Reshaping a nanobody against a rhodanese-related sulfurtransferase

The target is a rhodanese-related sulfurtransferase, or possibly one domain of it. The site is a largely helical patch with some loop residues, and the binder is a nanobody. All structures and binding effects described here come from a predictive model, with nothing measured in a laboratory.

Target sequence: MDGEIGHEELEAILENGTDARVVDIRSPGAYERGHIPGSENVPLQQLVDDIEQFAGAERVVTVCPHGKSSVQAARLIASYEEFSGRAESFGPGLSAWDGPIESGRGEAETAGEGAGAPADEGPDAPF

Starting nanobody: QVQLVESGGGLVQAGGSLRLSCAASGSISDDDINGWYRQAPGKQRELVATIGFEGTTYYADSVKGRFTISRDNAKNTVYLQMNSLKPEDTAVYYCRHIAFIGRDVYDYWGQGTQVTVSS

In silico complex, binder last:
């Protein structure tokens, strides 16, 4: 993989990155309860089995709750023979993310205390 | 280079339990991704469970609450504890090991072990 990135670089990608994919590797349930706006859900088990979806992608940033499993995902993408882009992991993880959170499949919610959906139930369970 | 050998399969009555083992000839680390897949006759191979970085797990919906994946790095072995077995769990079970070595990634499969659940 091409390394880990922090908050500042991920925020810049979300604001300006037309060719970057922000890939949330959590379960669909965890993703629906709250995720980074603009991210797509590719659960790790699906990513392992469907790695060819990243063929021709220019930049991928993987995200998970604590920045650990997302390293494995980024390394796997970088090892894929048809992938020639940059594969990076968001090191801080969603547990440390202080930016916007969206629930469902992309609908924004009015911000409350950091999450639109109740419960950080997802961070402990899905991986 | 690494070989995976599954064991622990067999015939069991519905409601019973089995524990599958997957012994690797090489080292397994907390950085690796290990998994169990199954294939019934005439069907596509499907994911059953994975275990990844520092023991993070995933389970297919059809086995949640009944199956538990684990690994013992000291023995280079991955396990699948299967409880409350059903006839639809009948399949050949394969283990998979994705090893991260240096900058390289290697993907290994076992030869499979038969699990048959009688009603």
């Amino acid at each position: 993989m091409d390394g880990e990135i922090g908050h500042e670089e991920l925020e810049a990608i979300l604001e300006n990155g037309t060719d970057a994919r922000v890939v949330d590797i959590r379960s669909p349930g965890a993703y629906e309860r709250g995720h980074i706006p603009g991210s797509e859900n590719v659960p790790l088990q699906q990513l392992v089995d469907d790695i060819e979806q990243f063929a021709g992608a220019e930049r991928v940033v993987t995200v998970c709750p604590h920045g650990k499993s997302s390293v494995q995902a980024a390394r796997l993408i970088a090892s894929y023979e048809e992938f020639s882009g940059r594969a990076e992991s968001f090191g801080p993880g969603l547990s440390a993310w202080d930016g916007p959170i969206e629930s469902g499949r992309g609908e924004a919610e009015t911000a409350g205390e950091g999450a639109g959906a109740p419960a950080d139930e997802g961070p402990d369970a899905p991986f | 280079q690494v070989q995976l050998v599954e064991s622990g399969g067999g015939l069991v009555q519905a409601g019973g339990s089995l524990r599958l083992s997957c012994a690797a000839s090489g080292s397994i680390s907390d950085d690796d991704i290990n998994g169990w897949y199954r294939q019934a006759p005439g069907k596509q191979r499907e994911l059953v469970a994975t275990i990844g970085f520092e023991g993070t797990t995933y389970y297919a919906d059809s086995v949640k609450g009944r199956f538990t994946i684990s690994r013992d790095n000291a023995k280079n072995t991955v396990y699948l504890q299967m409880n409350s077995l059903k006839p639809e769990d009948t399949a050949v079970y394969y283990c998979r090991h994705i090893a991260f070595i240096g900058r390289d990634v290697y993907d290994y499969w076992g030869q499979g072990t038969q699990v048959t659940v009688s009603s």

Numbering runs sequentially along each chain and follows no antibody scheme. At the start, the binder's CDR3 loop pairs R96 with target D49 and sets I98, F100 and V105 against helical residues, while its G102 backbone hydrogen-bonds to target R75. CDR1 meets target Q72, CDR2 reaches target Q45, K68, Q72 and F127, and the framework touches target Q45 and D49. Each step modifies the running best, initially this design.

What happens with Y58→Q/F100→I? Predicted affinity falls. Binder Y58, in CDR2, rests against target Q45, and binder F100 lies against target Q72 and R75. Both substitutions remove an aromatic ring, which may cost packing surface, but the variant cannot be placed reliably and their effects cannot be separated. Neither is kept.

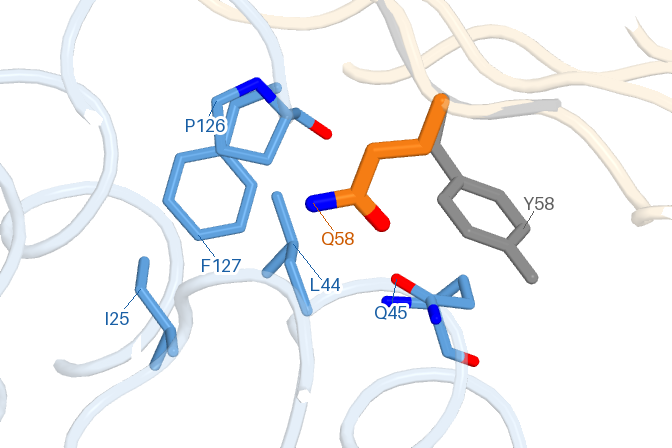
Y58→Q overlaid on the earlier pose near target L44, Q45 and F127, with the old side chain gray, the new one orange and target residues blue. Here and below, any dashes link polar atoms that lie close in one sampled model; a bond that most other predictions lack is treated as absent in the text.

How does the more polar CDR3 of F100→S/V105→E fare? It is predicted to bind worse and is set aside. In the running best, binder F100 covers target Q72 and R75, and binder V105 touches target S79. A small hydroxyl group and a carboxylate may be poor replacements for those nonpolar surfaces, though no dependable complex emerges to show it.

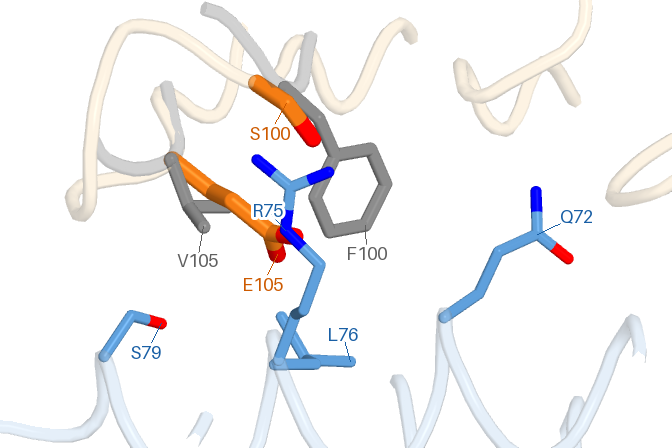
F100→S/V105→E overlaid on the earlier pose beside target Q72, R75, L76 and S79.

What follows from Y58→K/R96→V? Predicted affinity drops sharply, so the starting design stays. Valine cannot reproduce the salt bridge from binder R96 to target D49, and lysine lacks the ring that binder Y58 lays on target Q45. Losing the charge pair is a plausible cause, but both positions change and the new contacts are uncertain.

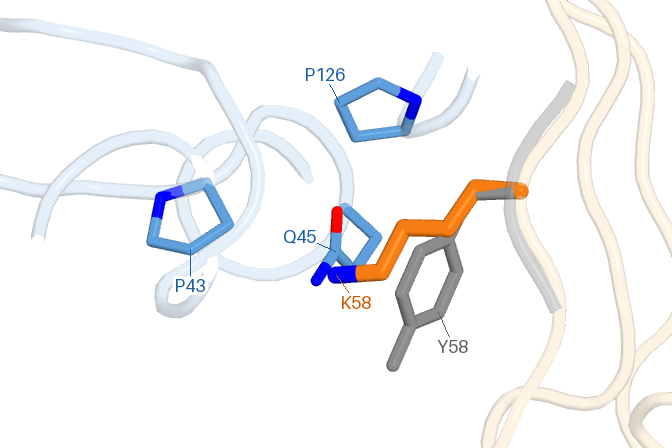
Y58→K overlaid on the earlier pose near target P43, Q45 and P126.

What does F100→S do alone? It is predicted to diminish binding and is dropped. The model finds no convincing placement for the variant, but here the loss belongs to a single substitution. Serine is probably too small to replace the phenyl ring along target Q72 and R75.

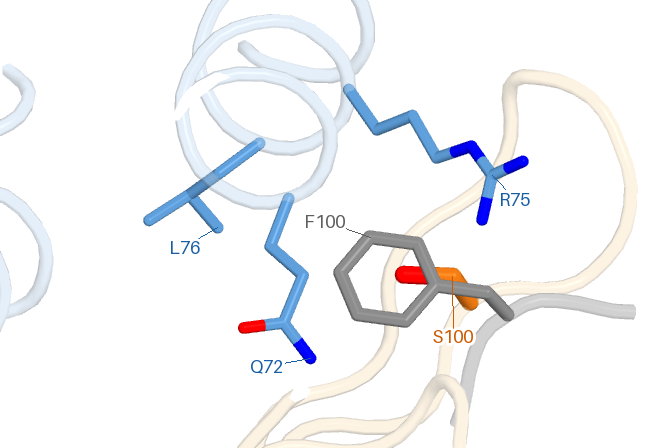
F100→S beside target Q72, R75 and L76.

Does G52→S/F100→Q help or hurt? The pair is inferior by the score and is not kept. Binder G52, in CDR2, only grazes target Q72, while F100 leans on target Q72 and R75. Glutamine reaches further than serine but is flexible and polar, so length alone may not replace the ring. The new geometry is unresolved, and the serine at binder position 52 could also contribute.

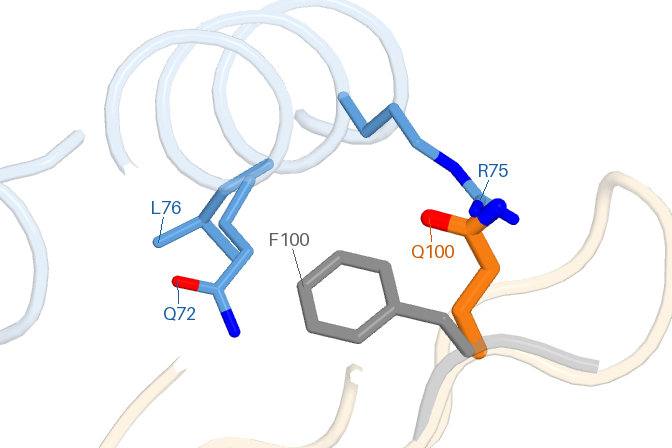
F100→Q overlaid on the earlier pose with target Q72, R75 and L76.

Where does F53→D/F100→Y lead? Predicted affinity decreases, leaving the running best unchanged. Binder F53, in CDR2, lies against target K68 and Q72 and hydrogen-bonds to Q72 through its backbone. Aspartate could in principle pair with that lysine, and tyrosine preserves the ring at binder position 100, but no reliable structure supports either possibility. Lost packing or the added hydroxyl could be responsible.

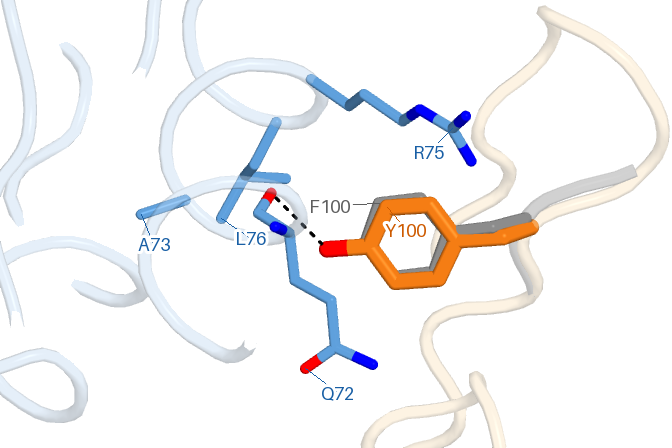
F100→Y among target Q72, A73, R75 and L76.

What comes of T50→Y/T56→Y, both in CDR2? Predicted affinity rises, and this variant becomes the running best. Binder T50 hardly reaches target Q45, whereas Y50 settles against target L44, Q45 and V48. Binder Y56 retains the threonine's contact with target F127 and adds P126. The larger rings appear to cover nonpolar surface that the threonines leave open, although the gain belongs to the pair.

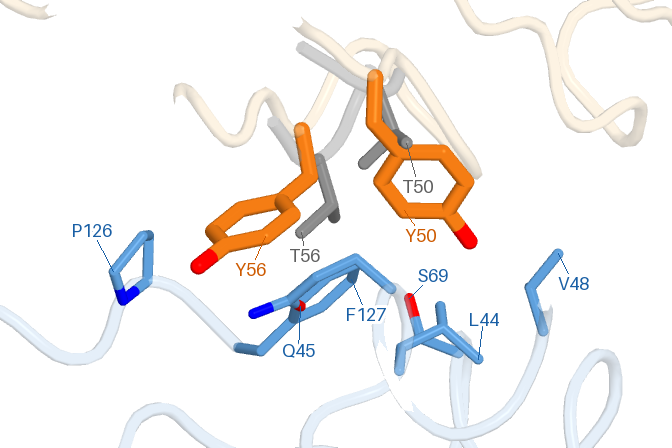
T50→Y/T56→Y with target L44, Q45, V48, P126 and F127.

How does this design respond to Y56→R/V105→I? It is predicted to bind far worse, and both substitutions are discarded. Arginine puts a flexible, charged group where binder Y56 meets the rings of target P126 and F127. Isoleucine adds bulk where binder V105 meets target S79. Either could upset the fit, and the variant's position is too uncertain to tell.

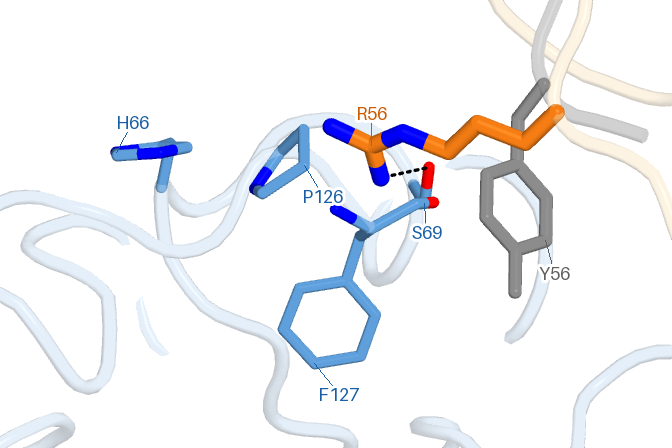
Y56→R near target H66, S69, P126 and F127.

What about D30→T/F100→L? Predicted affinity falls steeply, so the running best stands. Binder D30, in CDR1, has no consistent contact with the target, whereas F100 sits on target Q72 and R75. Leucine is hydrophobic but lacks a flat face, which suggests that shape matters here. Without a trustworthy complex, an indirect effect from binder position 30 also remains possible.

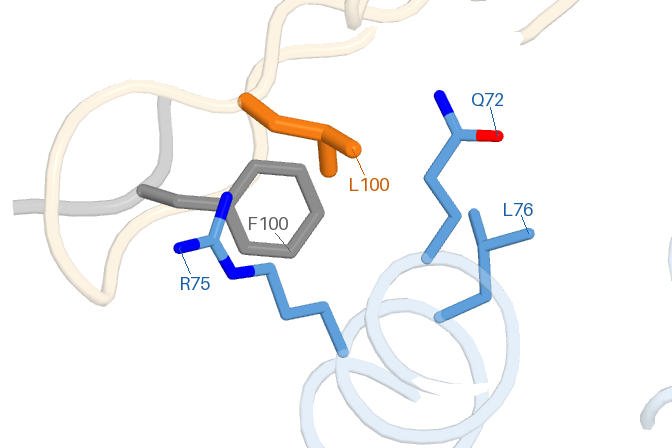
F100→L next to target Q72, R75 and L76.

Which way does E54→Q/I98→F move the prediction? The variant is far inferior by the score and is dropped. Binder E54, in CDR2, lies against target K68 and forms a salt bridge that neutral glutamine cannot make. Binder I98 touches target V48, where a phenyl ring may be too bulky. Charge loss and crowding are both inferences, since the model does not settle on an arrangement.

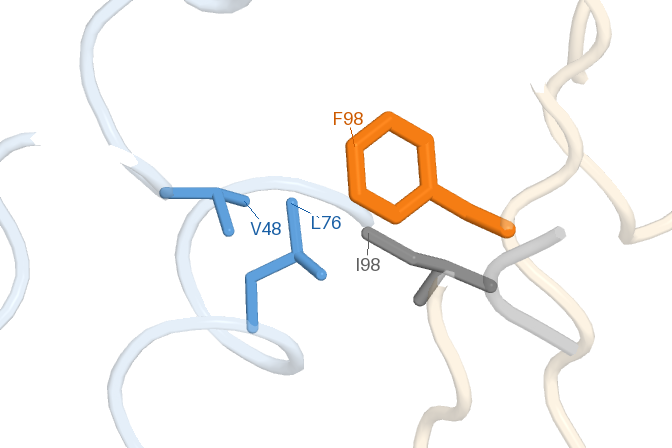
I98→F with target V48 and L76.

What is the effect of R96→P? Predicted affinity decreases greatly, and arginine stays. Proline cannot form the salt bridge to target D49, and it also restricts the backbone at the base of CDR3. The variant has no dependable placement. Together with the earlier valine variant, this suggests that the charge pair matters, though loop distortion may add to the loss.

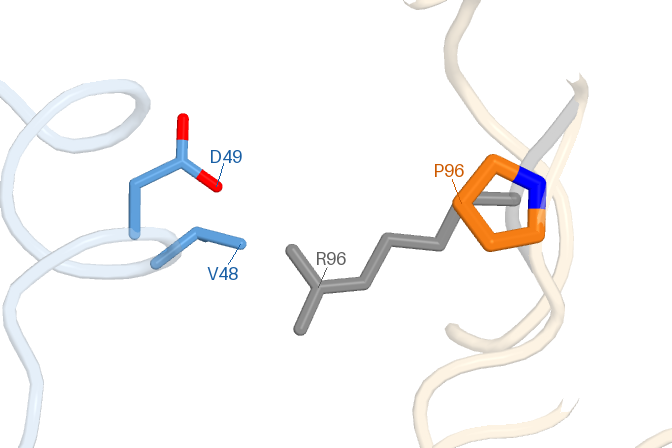
R96→P overlaid on the earlier pose beside target V48 and D49.

How does Y56→I/Y58→I compare? Predicted affinity is about the same, and the running best is retained. Binder I56 still touches target F127 but gives up the tyrosine's contact with P126, while binder I58 meets target Q45 as Y58 does. Branched hydrophobic side chains seem tolerable at these positions, although opposing effects could be cancelling.

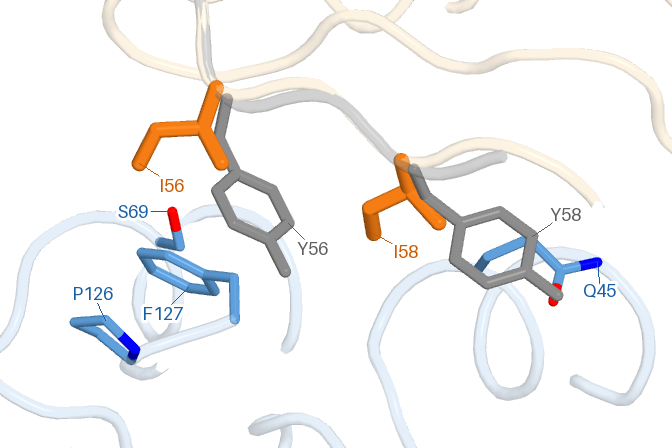
Y56→I/Y58→I near target Q45, S69, P126 and F127.

And what if the combination is G52→I/Y58→I? This step is predicted to boost binding, and both substitutions carry forward. Binder G52 has no lasting target contact in the running best, but I52 reaches target L44. Binder position 58 stays against target Q45, and binder I33 picks up a contact with target Q72. Filling space beside a leucine is a likely source of the gain, though neither substitution is tested alone.

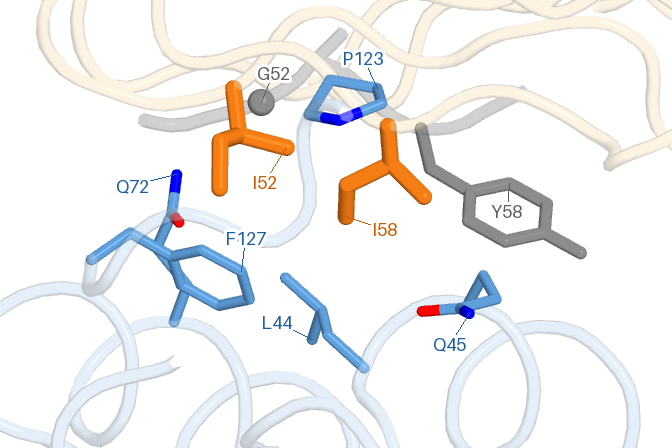
G52→I/Y58→I with target L44, Q45, Q72 and F127.

What does D31→S/F53→L bring? Predicted affinity increases, giving a new running best. Binder position 31, in CDR1, keeps its hydrogen bond to target Q72, which uses the binder's backbone and so needs no particular side chain. Binder F53 by now rests only on target K68, whereas L53 contacts K68, S69 and Q72. Meanwhile, binder I33 loses touch with target Q72. Leucine may fit this stretch of helix more closely, but removing the aspartate's charge could also help.

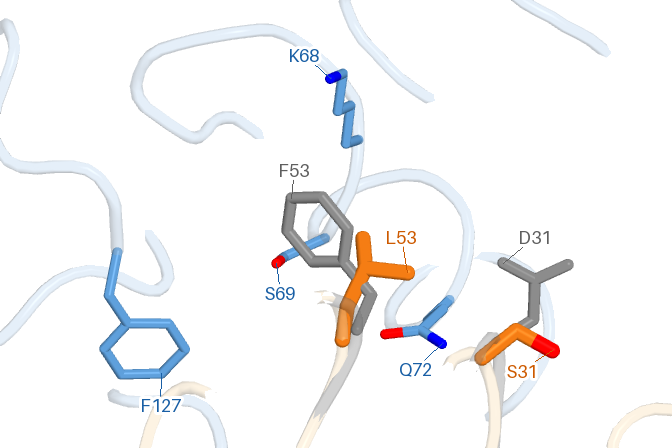
D31→S/F53→L beside target K68, S69, Q72 and F127.

What happens with L53→P? Predicted affinity rises markedly, and proline joins the running best. Of the leucine's partners, target K68, S69 and Q72, proline keeps only S69. Elsewhere, binder E54 gives up its salt bridge to target K68 and gains both packing and a hydrogen bond with target H66, while binder I33 meets target L44. Proline may hold CDR2 in a shape that serves these other residues, so a substitution has to be judged by its surroundings as well as its own contacts.

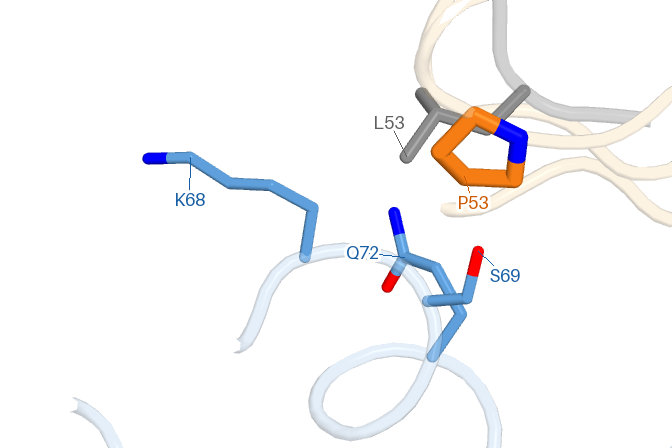
L53→P with target K68, S69 and Q72.

How does I98→T/F100→Y turn out? It is predicted to bind much worse and is not adopted. The nanobody sits differently on the target. Binder T98 still touches target V48, as I98 does, but Y100 leaves the phenylalanine's patch of target Q72, R75 and L76. It instead hydrogen-bonds to the backbone of target V48 and lies against target I51 and Y80. The added hydroxyl groups may favor this other arrangement, whose new hydrogen bond apparently does not repay what is lost.

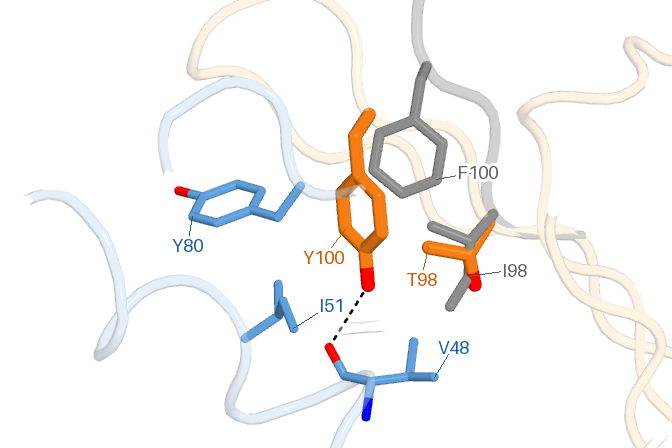
I98→T/F100→Y near target V48, I51 and Y80, with the old binder overlaid on the new pose.

The best design overall carries D31→S/T50→Y/G52→I/F53→P/T56→Y/Y58→I. It is predicted to bind far better than the start, and its interface is modelled with confidence.

Its sequence is: QVQLVESGGGLVQAGGSLRLSCAASGSISDSDINGWYRQAPGKQRELVAYIIPEGYTIYADSVKGRFTISRDNAKNTVYLQMNSLKPEDTAVYYCRHIAFIGRDVYDYWGQGTQVTVSS

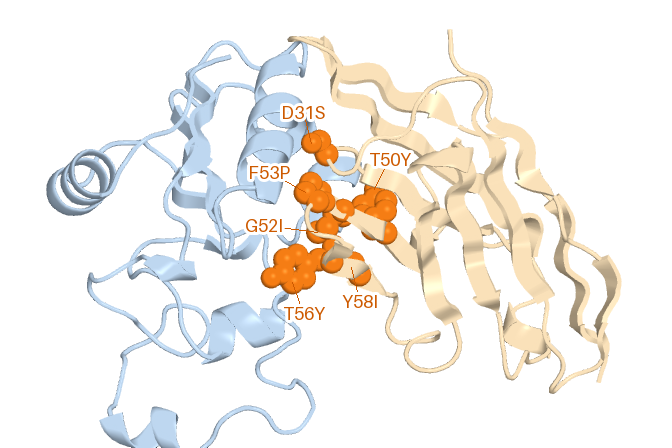
The whole final complex, with the target pale blue, the binder pale orange and side chains that differ from the start as orange spheres.

Against this target, the predictions favor keeping the starting CDR3. Binder R96 supplies a positive charge for target D49, supported by a hydrogen bond from framework Y37. Binder F100 supplies a plain aromatic ring for target Q72, R75 and L76. Branched nonpolar side chains flank it, with binder I98 on target V48 and binder V105 on target R75 and S79, though these two are only ever varied alongside other positions. Backbone hydrogen bonds join binder S31 to target Q72 and binder G102 to target R75.

In CDR2, the predictions favor substantial aromatic or aliphatic side chains and a constrained backbone. Binder Y50 covers target Q45 and V48, binder I52 meets target L44 and F127, binder Y56 lies on target P126 and F127, and binder I58 touches target Q45 and F127. Proline at binder position 53 gives the clearest single predicted gain, with neighboring E54 engaging target H66.

The predictions argue against removing the arginine at binder position 96 or replacing F100. Every variant with serine, glutamine, isoleucine, leucine or tyrosine at position 100 is predicted to bind worse, although only serine is tested alone. On the weaker evidence of paired substitutions, they also discourage charged side chains at binder positions 53, 56, 58 and 105, and a bulkier or more polar residue at position 98.